# Case study: a nanobody against a PaaI family thioesterase

The target is a PaaI family thioesterase from Burkholderiales.

Target sequence: MSDERLAQYQRIFRAAPFVADLGAELTEVGAGLCHSRLRIEPRHLQHSGVVHAGVITTLADHSAGGAAQTLVPEGHMTVTAELKLSLLRGAKGQVLRCEARVIKPGRQLMFTEADVFCDADGASQLVARLSATMAVVKI

Starting nanobody, with each chain numbered sequentially from its first residue: QVQLQESGGGLVQAGGSLRLSCAASGNSISNDAMGWYRQAPGKEREFVAAISYKDLTDYADSVKGRFTISRDNAKNTVYLQMNSLKPEDTAVYYCASLGYDYWGQGTQVTVSS

Co-folded model of the target and the binder:
């Protein structure tokens, strides 16, 4: 994928003001695939020093929606109907990375999964897993 | 309503190449995401490759770098170029319209060592 094409999808990814305010960035997009990252900053942390679950949820949900959006026909969009996030361990480090994909595409519903990793000092750990159902709606 | 017909399957030696075609009729697929799936005997159908209506692509890890999905909207056709074939690629290959859940009948690919 060219840098110009990725920049175009980056603008779309960050068009949601909440996503842009968190500092989430698109890193890869493909058919049914959306990967992203977020540089961890103090405003993302809860009192204990780990990343707040809301930040992780937002990154994973937006990335899963982005993955589903790549597979909808022209003139359609996706909205989240349901999501479940399993928080597997506390996230403490420098970067969150999310890898989202569509596991089952469909005309009305798309089923997605996303894994969230926390990178710290050259090591990477799975910190959360999301499953989500996206509804396909006509614009 | 779209009808999908795969062709181009067959017997090929390991290391060889094969190009599958998926011709669509009844409606245009130019605004649709399309994909290839495969099913080996005794296994569940698995994802191989997808192409969005804007030509974004994705591939299963097991085929990445060896297989290429493409489309020709003027011919209403989707292709799967399969290079460096391995015996584990042996399967029935299905073309699908992902947003509308239409499927072809499948074409057999057999890779011998």
């Amino acid at each position: 994928m060219s840098d110009e094409r990725l920049a175009q999808y980056q603008r779309i990814f960050r068009a949601a003001p909440f996503v842009a305010d968190l500092g989430a960035e698109l890193t890869e997009v493909g058919a049914g695939l959306c990967h992203s990252r977020l540089r961890i900053e103090p405003r993302h942390l809860q009192h204990s020093g780990v990343v707040h679950a809301g930040v992780i949820t937002t990154l994973a949900d937006h990335s899963a929606g982005g993955a589903a959006q790549t597979l909808v026909p022209e003139g359609h969009m996706t909205v989240t109907a349901e999501l479940k996030l399993s928080l597997l361990r506390g996230a403490k480090g420098q970067v969150l990375r999310c890898e989202a994909r569509v596991i089952k595409p469909g005309r009305q519903l798309m089923f997605t999964e996303a894994d969230v990793f926390c990178d710290a000092d050259g090591a990477s750990q799975l910190v959360a897993r999301l499953s989500a159902t996206m509804a396909v709606v006509k614009i | 309503q779209v009808q999908l017909q795969e062709s181009g399957g067959g017997l090929v030696q390991a290391g060889g190449s094969l190009r599958l075609s998926c011709a669509a009729s009844g409606n245009s697929i130019s605004n649709d995401a399309m994909g290839w799936y495969r099913q080996a005997p005794g296994k569940e159908r698995e994802f191989v490759a997808a192409i969005s209506y804007k030509d974004l692509t994705d591939y299963a890890d097991s085929v990445k770098g060896r297989f290429t999905i493409s489309r020709d909207n003027a011919k209403n056709t989707v292709y799967l170029q399969m290079n460096s074939l391995k015996p584990e690629d042996t399967a029935v290959y299905y073309c699908a319209s992902l947003g509308y859940d239409y499927w072809g009948q499948g074409t057999q690919v057999t890779v011998s060592s």

Every structure and every outcome below is computed by a structure prediction model that scores the interface, and none has been confirmed by experiment.

1. The first reference is the starting nanobody, and the round makes two edits. Ser52 to Trp changes a CDR2 residue that only grazes the target's Ala31 and Thr70. Leu98 to Thr changes a CDR3 residue resting against the target's Pro105. The modelled interface deteriorates sharply, and the reference stays. The model no longer settles on a binding arrangement, so there are no new contacts to describe. Trp is far bulkier than Ser, and Thr is less hydrophobic than Leu; either may be costly, and the pair cannot separate them.

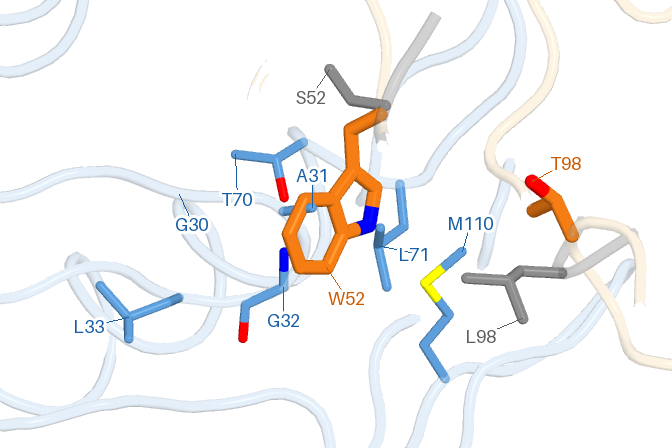
Ser52 to Trp and Leu98 to Thr laid onto the earlier pose, with old side chains gray, new ones orange and the target's Gly30, Ala31, Gly32, Leu33, Thr70, Leu71 and Met110 blue. The close-ups each come from a single predicted structure, whose polar contacts are dashed; some don't hold up in repeat predictions, and the text doesn't count them.

2. Two neighbouring CDR2 positions change together: Lys54 to His and Leu56 to Ala. The backbone of Lys54 hydrogen-bonds to the target's Arg5, while the side chain of Leu56 lies against Tyr9, Val29, Gly30 and Thr70 of the target. The double variant is expected to be a much weaker binder, so neither edit is kept. Its placement on the target is unreliable. Ala is much smaller than Leu and would probably fill this hydrophobic contact poorly, though the share owed to His54 is unknown.

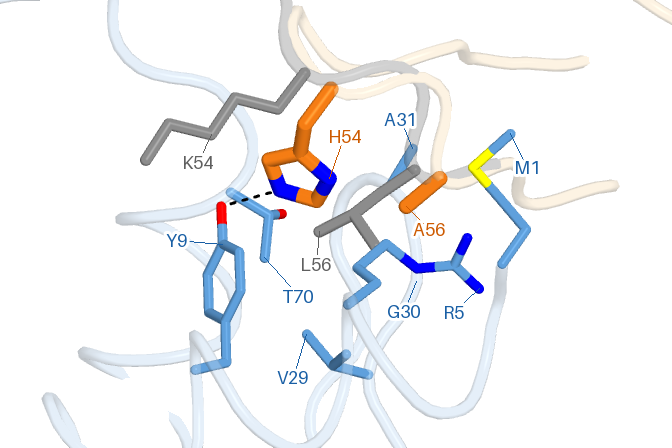
Lys54 to His and Leu56 to Ala, with the target's Met1, Arg5, Tyr9, Val29, Gly30, Ala31 and Thr70.

3. This round pairs Asp32 to Tyr in CDR1 with Tyr53 to Lys in CDR2. Asp32 sits at the fringe, with slight contact to the target's Pro73; Tyr53 lays its ring against Pro73 and Glu74. Predicted affinity falls a long way, and the reference is unchanged. Yet Lys53 still covers Pro73 and Glu74, and its side chain gains a hydrogen bond to the backbone of the target's Val72. Tyr32 finds no lasting partner. The listed contacts do not explain so large a loss; the missing aromatic ring at 53 is one possible cause.

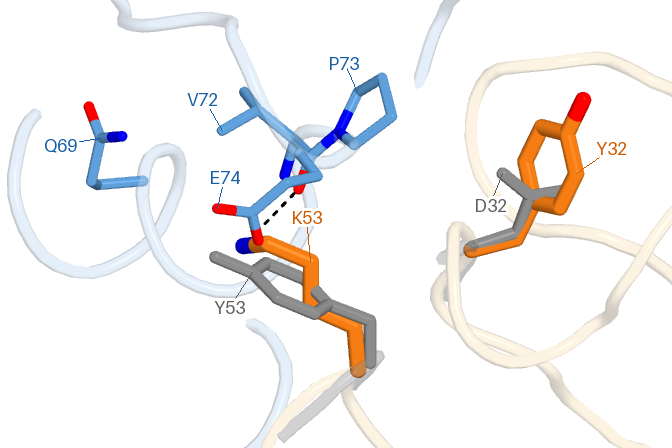
Asp32 to Tyr and Tyr53 to Lys, with the target's Gln69, Val72, Pro73 and Glu74.

4. Ser52 to Ile is tried alone. In the reference, this small side chain makes only marginal contact with the target's Ala31 and Thr70. The variant underperforms in silico by a plain margin and is set aside. Ile52 does pack against both residues, but the whole binder shifts. Tyr53 picks up Tyr9, Gln69 and a backbone-to-backbone bond with Thr70, while Lys54 loses its bond to Arg5 and Leu56 loses Gly30 and Thr70. The larger side chain probably gains its own contact at its neighbours' expense.

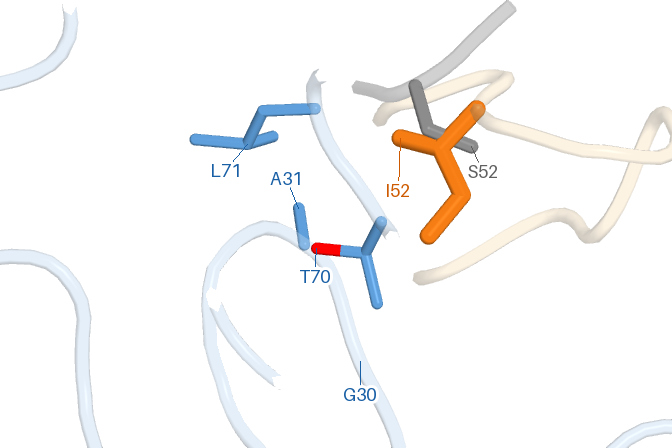
Ser52 to Ile beside the target's Gly30, Ala31, Thr70 and Leu71.

5. Leu56 to Phe and Leu98 to Gly are made together. Leu56 is the CDR2 residue lodged among the target's Tyr9, Val29, Gly30 and Thr70; Leu98 is the CDR3 residue against Pro105. The pair is predicted to be severely harmful, and the reference carries on as before. No dependable set of contacts remains. Gly98 has no side chain with which to cover Pro105, and Phe56 is larger than the Leu it replaces, so both edits are plausible causes.

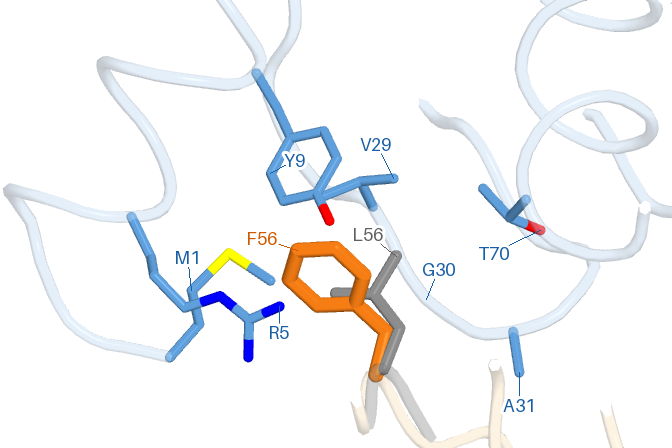
Leu56 to Phe laid onto the earlier pose, with the target's Met1, Arg5, Tyr9, Val29, Gly30, Ala31 and Thr70.

6. Leu56 to Phe now stands by itself, with Leu98 intact. The residue being replaced touches the target's Tyr9, Val29, Gly30 and Thr70. The modelled interface again deteriorates greatly, and Leu56 is retained. The model cannot place the variant with any assurance. Phe is hydrophobic too, so the likely problem is its size and shape rather than its polarity. This edit is damaging without any help from position 98, although that does not show Gly98 to be harmless.

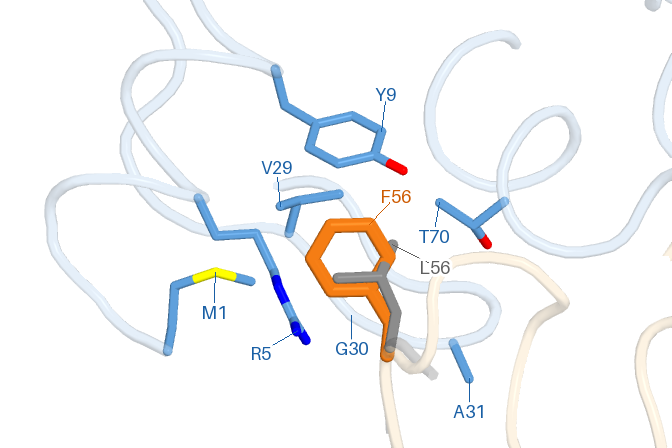
Leu56 to Phe as a single edit, with the target's Met1, Arg5, Tyr9, Val29, Gly30, Ala31 and Thr70.

7. Two CDR2 edits are combined: Ser52 to Lys and Thr57 to Ser. Ser52 lies close to the target's Ala31 and Thr70 with little real contact, and Thr57 forms a backbone-to-backbone hydrogen bond with Ala31. The combination is expected to be a far weaker binder, and the reference is kept. Its bound arrangement is not resolved. Thr to Ser is a mild change that leaves the backbone in place, so the long, charged Lys52 is the likelier culprit, but this pair alone cannot prove it.

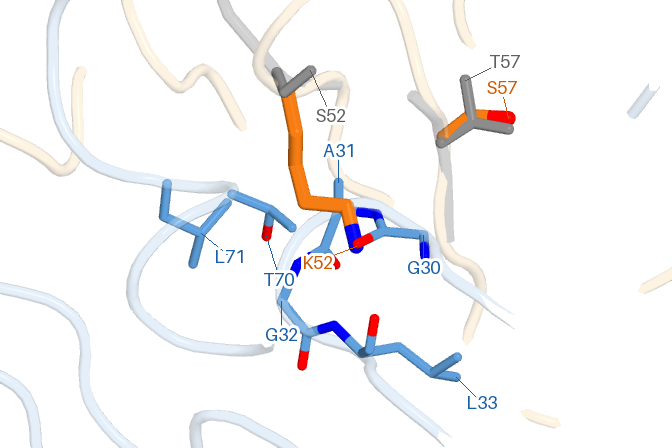
Ser52 to Lys and Thr57 to Ser laid onto the earlier pose, with the target's Gly30, Ala31, Gly32, Leu33, Thr70 and Leu71.

8. Leu56 to Asp puts a negative charge where a hydrophobic side chain meets the target's Tyr9, Val29, Gly30 and Thr70. Alone, it brings a large fall in predicted affinity and is not carried forward. No trustworthy contacts can be listed for Asp56. A likely reason is that a charged group is poorly compensated in a contact built largely from nonpolar surface.

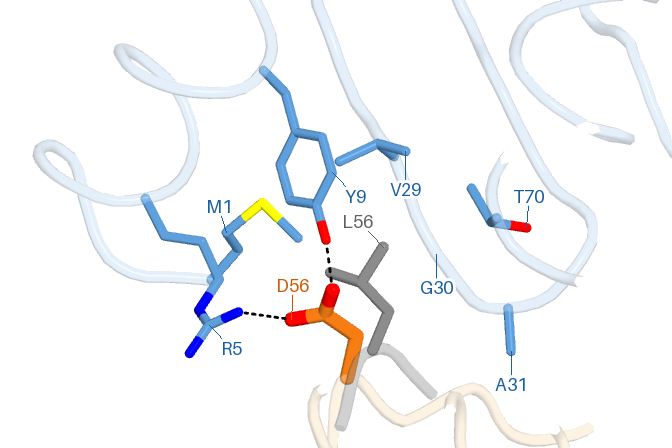
Leu56 to Asp, with the target's Met1, Arg5, Tyr9, Val29, Gly30, Ala31 and Thr70.

9. Ala33 to Lys in CDR1 is joined by Ser52 to Leu in CDR2. Ala33 packs its small methyl group on the target's Leu71, and Ser52 skims Ala31 and Thr70. Together the edits are predicted to be very harmful, so the reference stands. The model offers no reliable binding arrangement. Lys33 would set a long, charged chain against hydrophobic Leu71, a probable mismatch, while Leu52 adds bulk; their separate effects remain unknown.

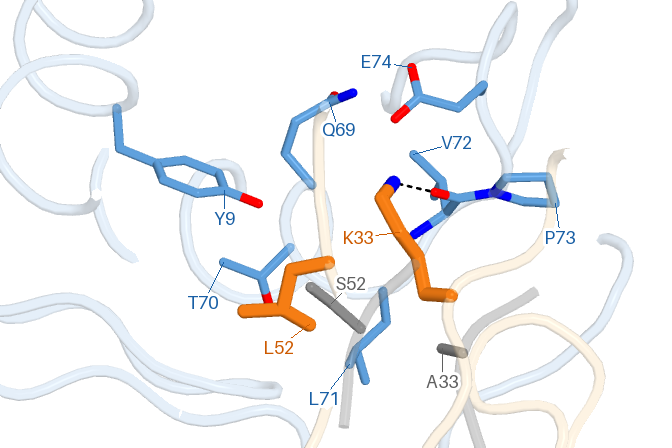
Ala33 to Lys and Ser52 to Leu, with the target's Tyr9, Gln69, Thr70, Leu71, Val72, Pro73 and Glu74.

10. Asp101 to Asn changes a CDR3 residue at the edge of the interface, where Asp101 comes only loosely near the target's Lys104. The variant outperforms the reference in silico by a plain margin and becomes the new reference. Asn101 itself holds no steady contact. Elsewhere, Gly99 loses its backbone-to-backbone bond with the target's Arg107, and Tyr100 no longer packs on that residue. The contacts therefore do not explain the gain.

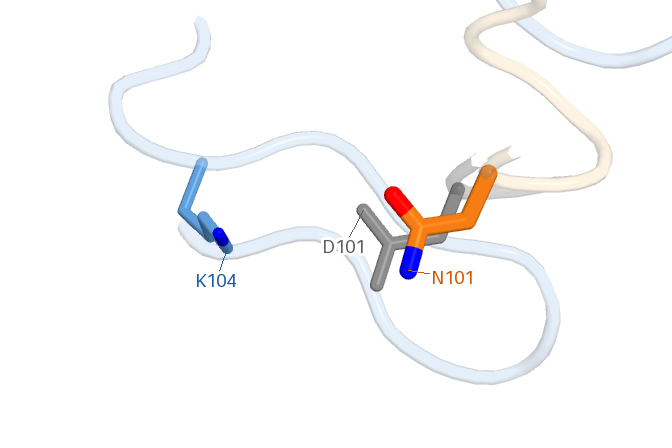
Asp101 to Asn beside the target's Lys104.

11. With Asn101 in place, Ala50 to His enlarges a CDR2 residue that has only slight contact with the target's Ala31. The modelled interface deteriorates heavily, and Ala50 is restored. This happens even though the His50 side chain hydrogen-bonds to the backbone of Ala31 and packs on Leu33. The binder shifts, and Asn31 loses its packing on the target's Glu74. The bulk of His probably forces the shift, at a cost its new contacts do not repay.

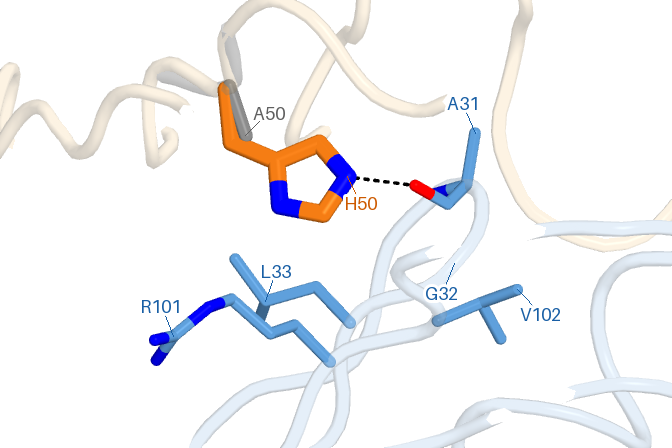
Ala50 to His, with the old binder laid onto the new pose and the target's Ala31, Gly32, Leu33, Arg101 and Val102.

12. Asn31 to Tyr in CDR1 and Leu56 to Val in CDR2 are introduced together. Asn31 packs on the target's Glu74 and shares a backbone-to-backbone hydrogen bond with it; Leu56 contacts Tyr9, Val29, Gly30 and Thr70. The double variant is expected to bind much more weakly, and the reference does not change. Its placement is too uncertain to read contacts from. Val is shorter than Leu and may reach less of the surface, but Tyr31 could be equally responsible.

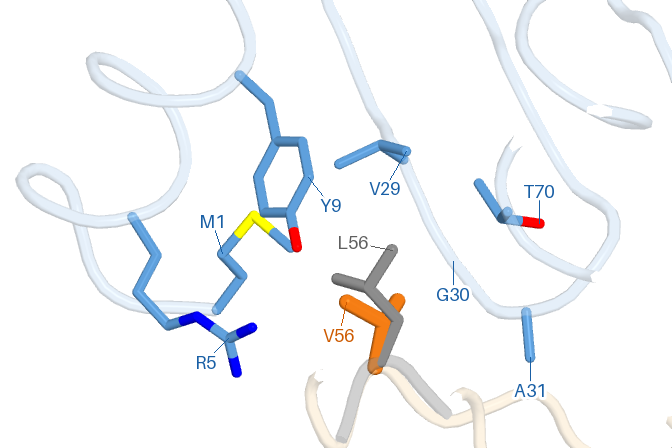
Leu56 to Val laid onto the earlier pose, with the target's Met1, Arg5, Tyr9, Val29, Gly30, Ala31 and Thr70.

13. Ser52 to Asn is a modest, polar enlargement at the CDR2 position close to the target's Ala31 and Thr70. It is predicted to be harmful, plainly though not drastically, and Ser52 stays. The binder adopts a different pose in which Asn52 has no steady contact with the target. Even this small increase in size may disturb the fit, although the contacts do not establish the cause.

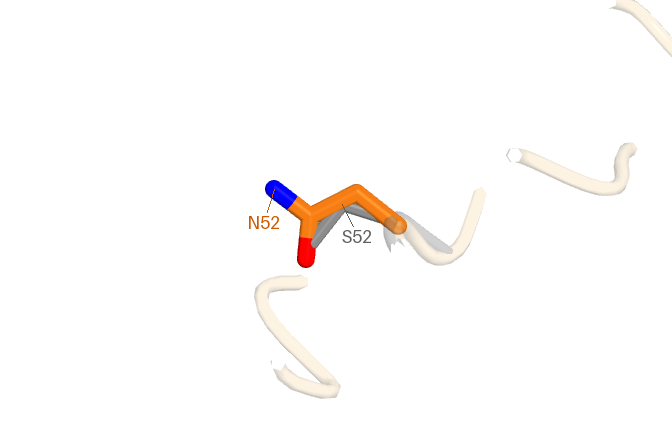
Ser52 to Asn, with the old binder laid onto the new pose and no target residue close enough to be drawn.

14. Asp55 to Trp and Leu56 to Met alter adjacent CDR2 residues. Asp55 lies near the target's Arg5 with little contact, and Leu56 makes its usual contacts with Tyr9, Val29, Gly30 and Thr70. The pair underperforms badly in silico, leaving the reference as it was. The model loses a definite bound arrangement. Trp55 removes a negative charge near positively charged Arg5 and adds great bulk, a plausible cost; whether Met56 is also harmful cannot be told.

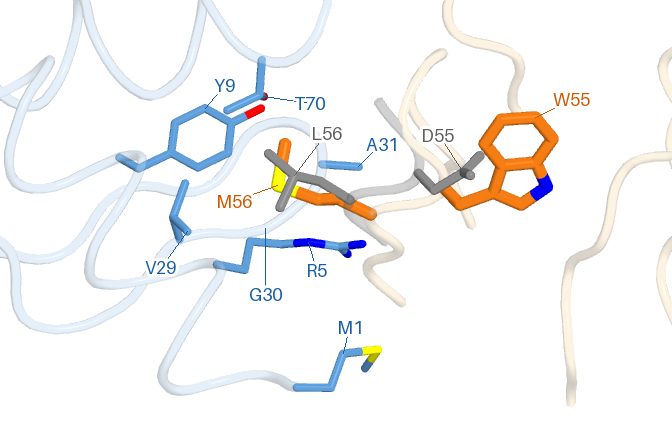
Asp55 to Trp and Leu56 to Met, with the target's Met1, Arg5, Tyr9, Val29, Gly30, Ala31 and Thr70.

15. Tyr53 to Gly removes the side chain that packs on the target's Pro73 and Glu74. As a single edit it causes a large drop in predicted affinity, and Tyr53 is kept. Gly53 merely brushes the target's Thr70. Asn31 also loses both its backbone bond to Glu74 and its packing there. The likely reason is simple: without the large aromatic side chain, little covers this part of the target.

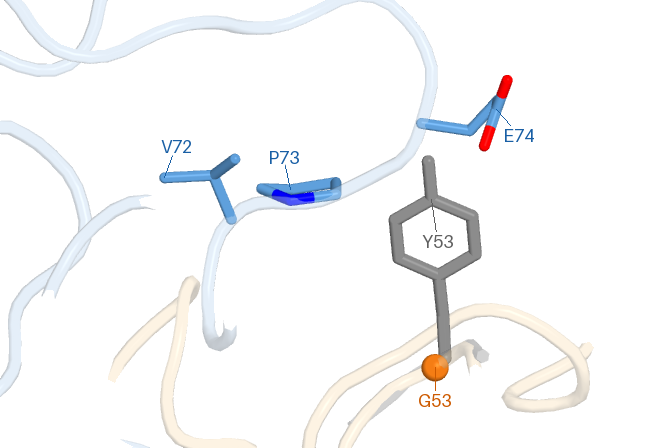
Tyr53 to Gly, with the target's Val72, Pro73 and Glu74.

16. Lys54 to Thr and Asp58 to Asn replace two charged CDR2 residues with neutral ones. Lys54 uses its backbone to bond to the target's Arg5, and Asp58 packs on Ala31. The modelled interface improves plainly, and both edits enter the reference. Thr54 keeps the backbone bond to Arg5 and adds a hydrogen bond to Tyr9. The Asn58 side chain bonds to the backbone of Ala31 and packs on Ala31 and Leu33, while Leu98 gains contact with Leu71. Neutral polar side chains probably suit these positions, but the two contributions are not separated.

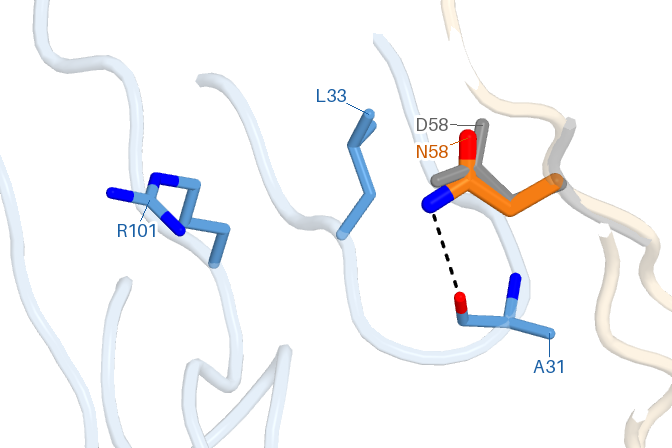
Asp58 to Asn, with the target's Ala31, Leu33 and Arg101.

17. Asn31 to Asp in CDR1 comes with Leu98 to Ile in CDR3. Asn31 packs on and backbone-bonds with the target's Glu74; Leu98 packs on Leu71 and Pro105. The double variant is expected to be a stronger binder by a plain margin and becomes the reference. Asp31 keeps the backbone bond but not the packing, Ile98 keeps both hydrophobic contacts, and the backbone of Tyr100 gains a bond to Arg107. That added bond may help, but the gain cannot be assigned to either edit.

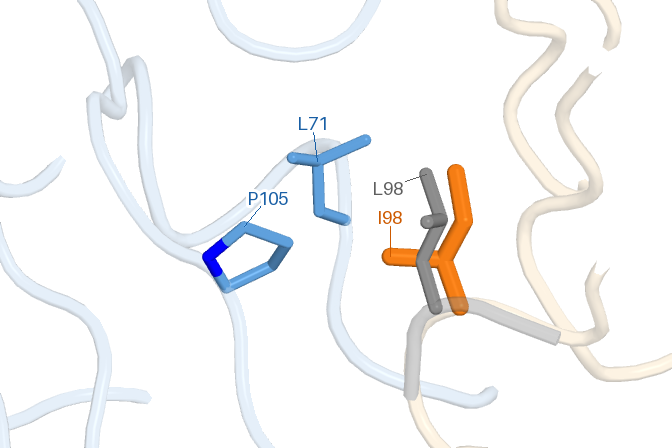
Leu98 to Ile, with the target's Leu71 and Pro105.

18. Tyr53 to Arg and Leu56 to Val are tested together on this improved reference. Tyr53 covers the target's Pro73 and Glu74, and Leu56 touches Tyr9, Val29, Gly30 and Thr70. The pair is predicted to be greatly harmful, and neither edit is adopted. Arg53 still packs on Pro73 and Glu74, forms a salt bridge with Glu74, and bonds through its side chain to the backbone of Val72. Val56 keeps Tyr9 and Gly30 but loses Val29 and Thr70, while Ser52 gains Thr70. The shorter Val may contribute to the loss, but the Tyr53 change cannot be excluded.

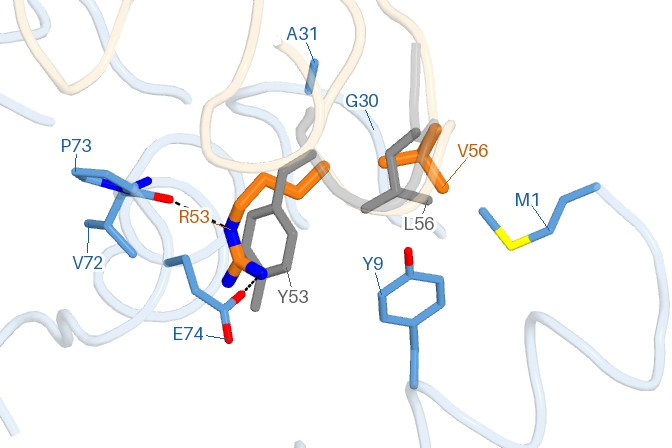
Tyr53 to Arg and Leu56 to Val, with the target's Met1, Tyr9, Gly30, Ala31, Val72, Pro73 and Glu74.

The best design overall is the reference from round 17, carrying Asn31 to Asp, Lys54 to Thr, Asp58 to Asn, Leu98 to Ile and Asp101 to Asn. Its modelled interface is far better than that of the starting nanobody.

Final nanobody: QVQLQESGGGLVQAGGSLRLSCAASGNSISDDAMGWYRQAPGKEREFVAAISYTDLTNYADSVKGRFTISRDNAKNTVYLQMNSLKPEDTAVYYCASIGYNYWGQGTQVTVSS

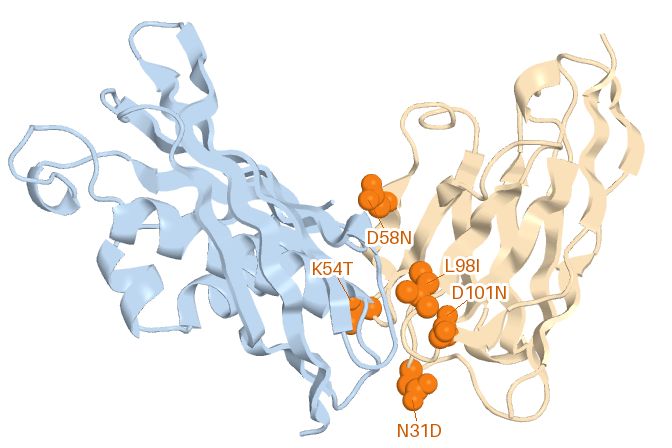
The whole final complex, with the target pale blue, the binder pale orange and the side chains that differ from the start shown as orange spheres.

What this target wants from a binder

The predictions favor a compact CDR2 centred on Leu56, which meets the target's Tyr9, Val29, Gly30 and Thr70. Phe and Asp each fail there alone; Ala, Val and Met appear only in failed pairs, so the case against them is weaker. Tyr53 is favored over Gly for covering Pro73 and Glu74. Lys and Arg keep that contact but fail alongside other edits.

Small residues are favored at two tight places. Ser52 outperforms Asn and Ile in single edits, and Trp, Lys and Leu fail in combination. Ala50 is favored over His. Ala33 suits Leu71, though Lys was tried there only with a second edit.

Around these, neutral polar residues look favorable: Thr54 near Arg5 and Tyr9, and Asn58 against Ala31 and Leu33, a benefit shown only for the two together. Position 98 appears to want a branched hydrophobic side chain, Leu or Ile, against Leu71 and Pro105. Backbone bonds from residues 31, 54, 57 and 100 to Glu74, Arg5, Ala31 and Arg107 complete the interface. Asn101 is favored over Asp for reasons the contacts do not reveal.

The predictions advise against bulk at 50 or 52, against charge at 56, and against losing the aromatic ring at 53 without good cause. They also warn against judging an edit by its new contacts alone: His50 and Ile52 both gain contacts while the predicted interface as a whole gets worse.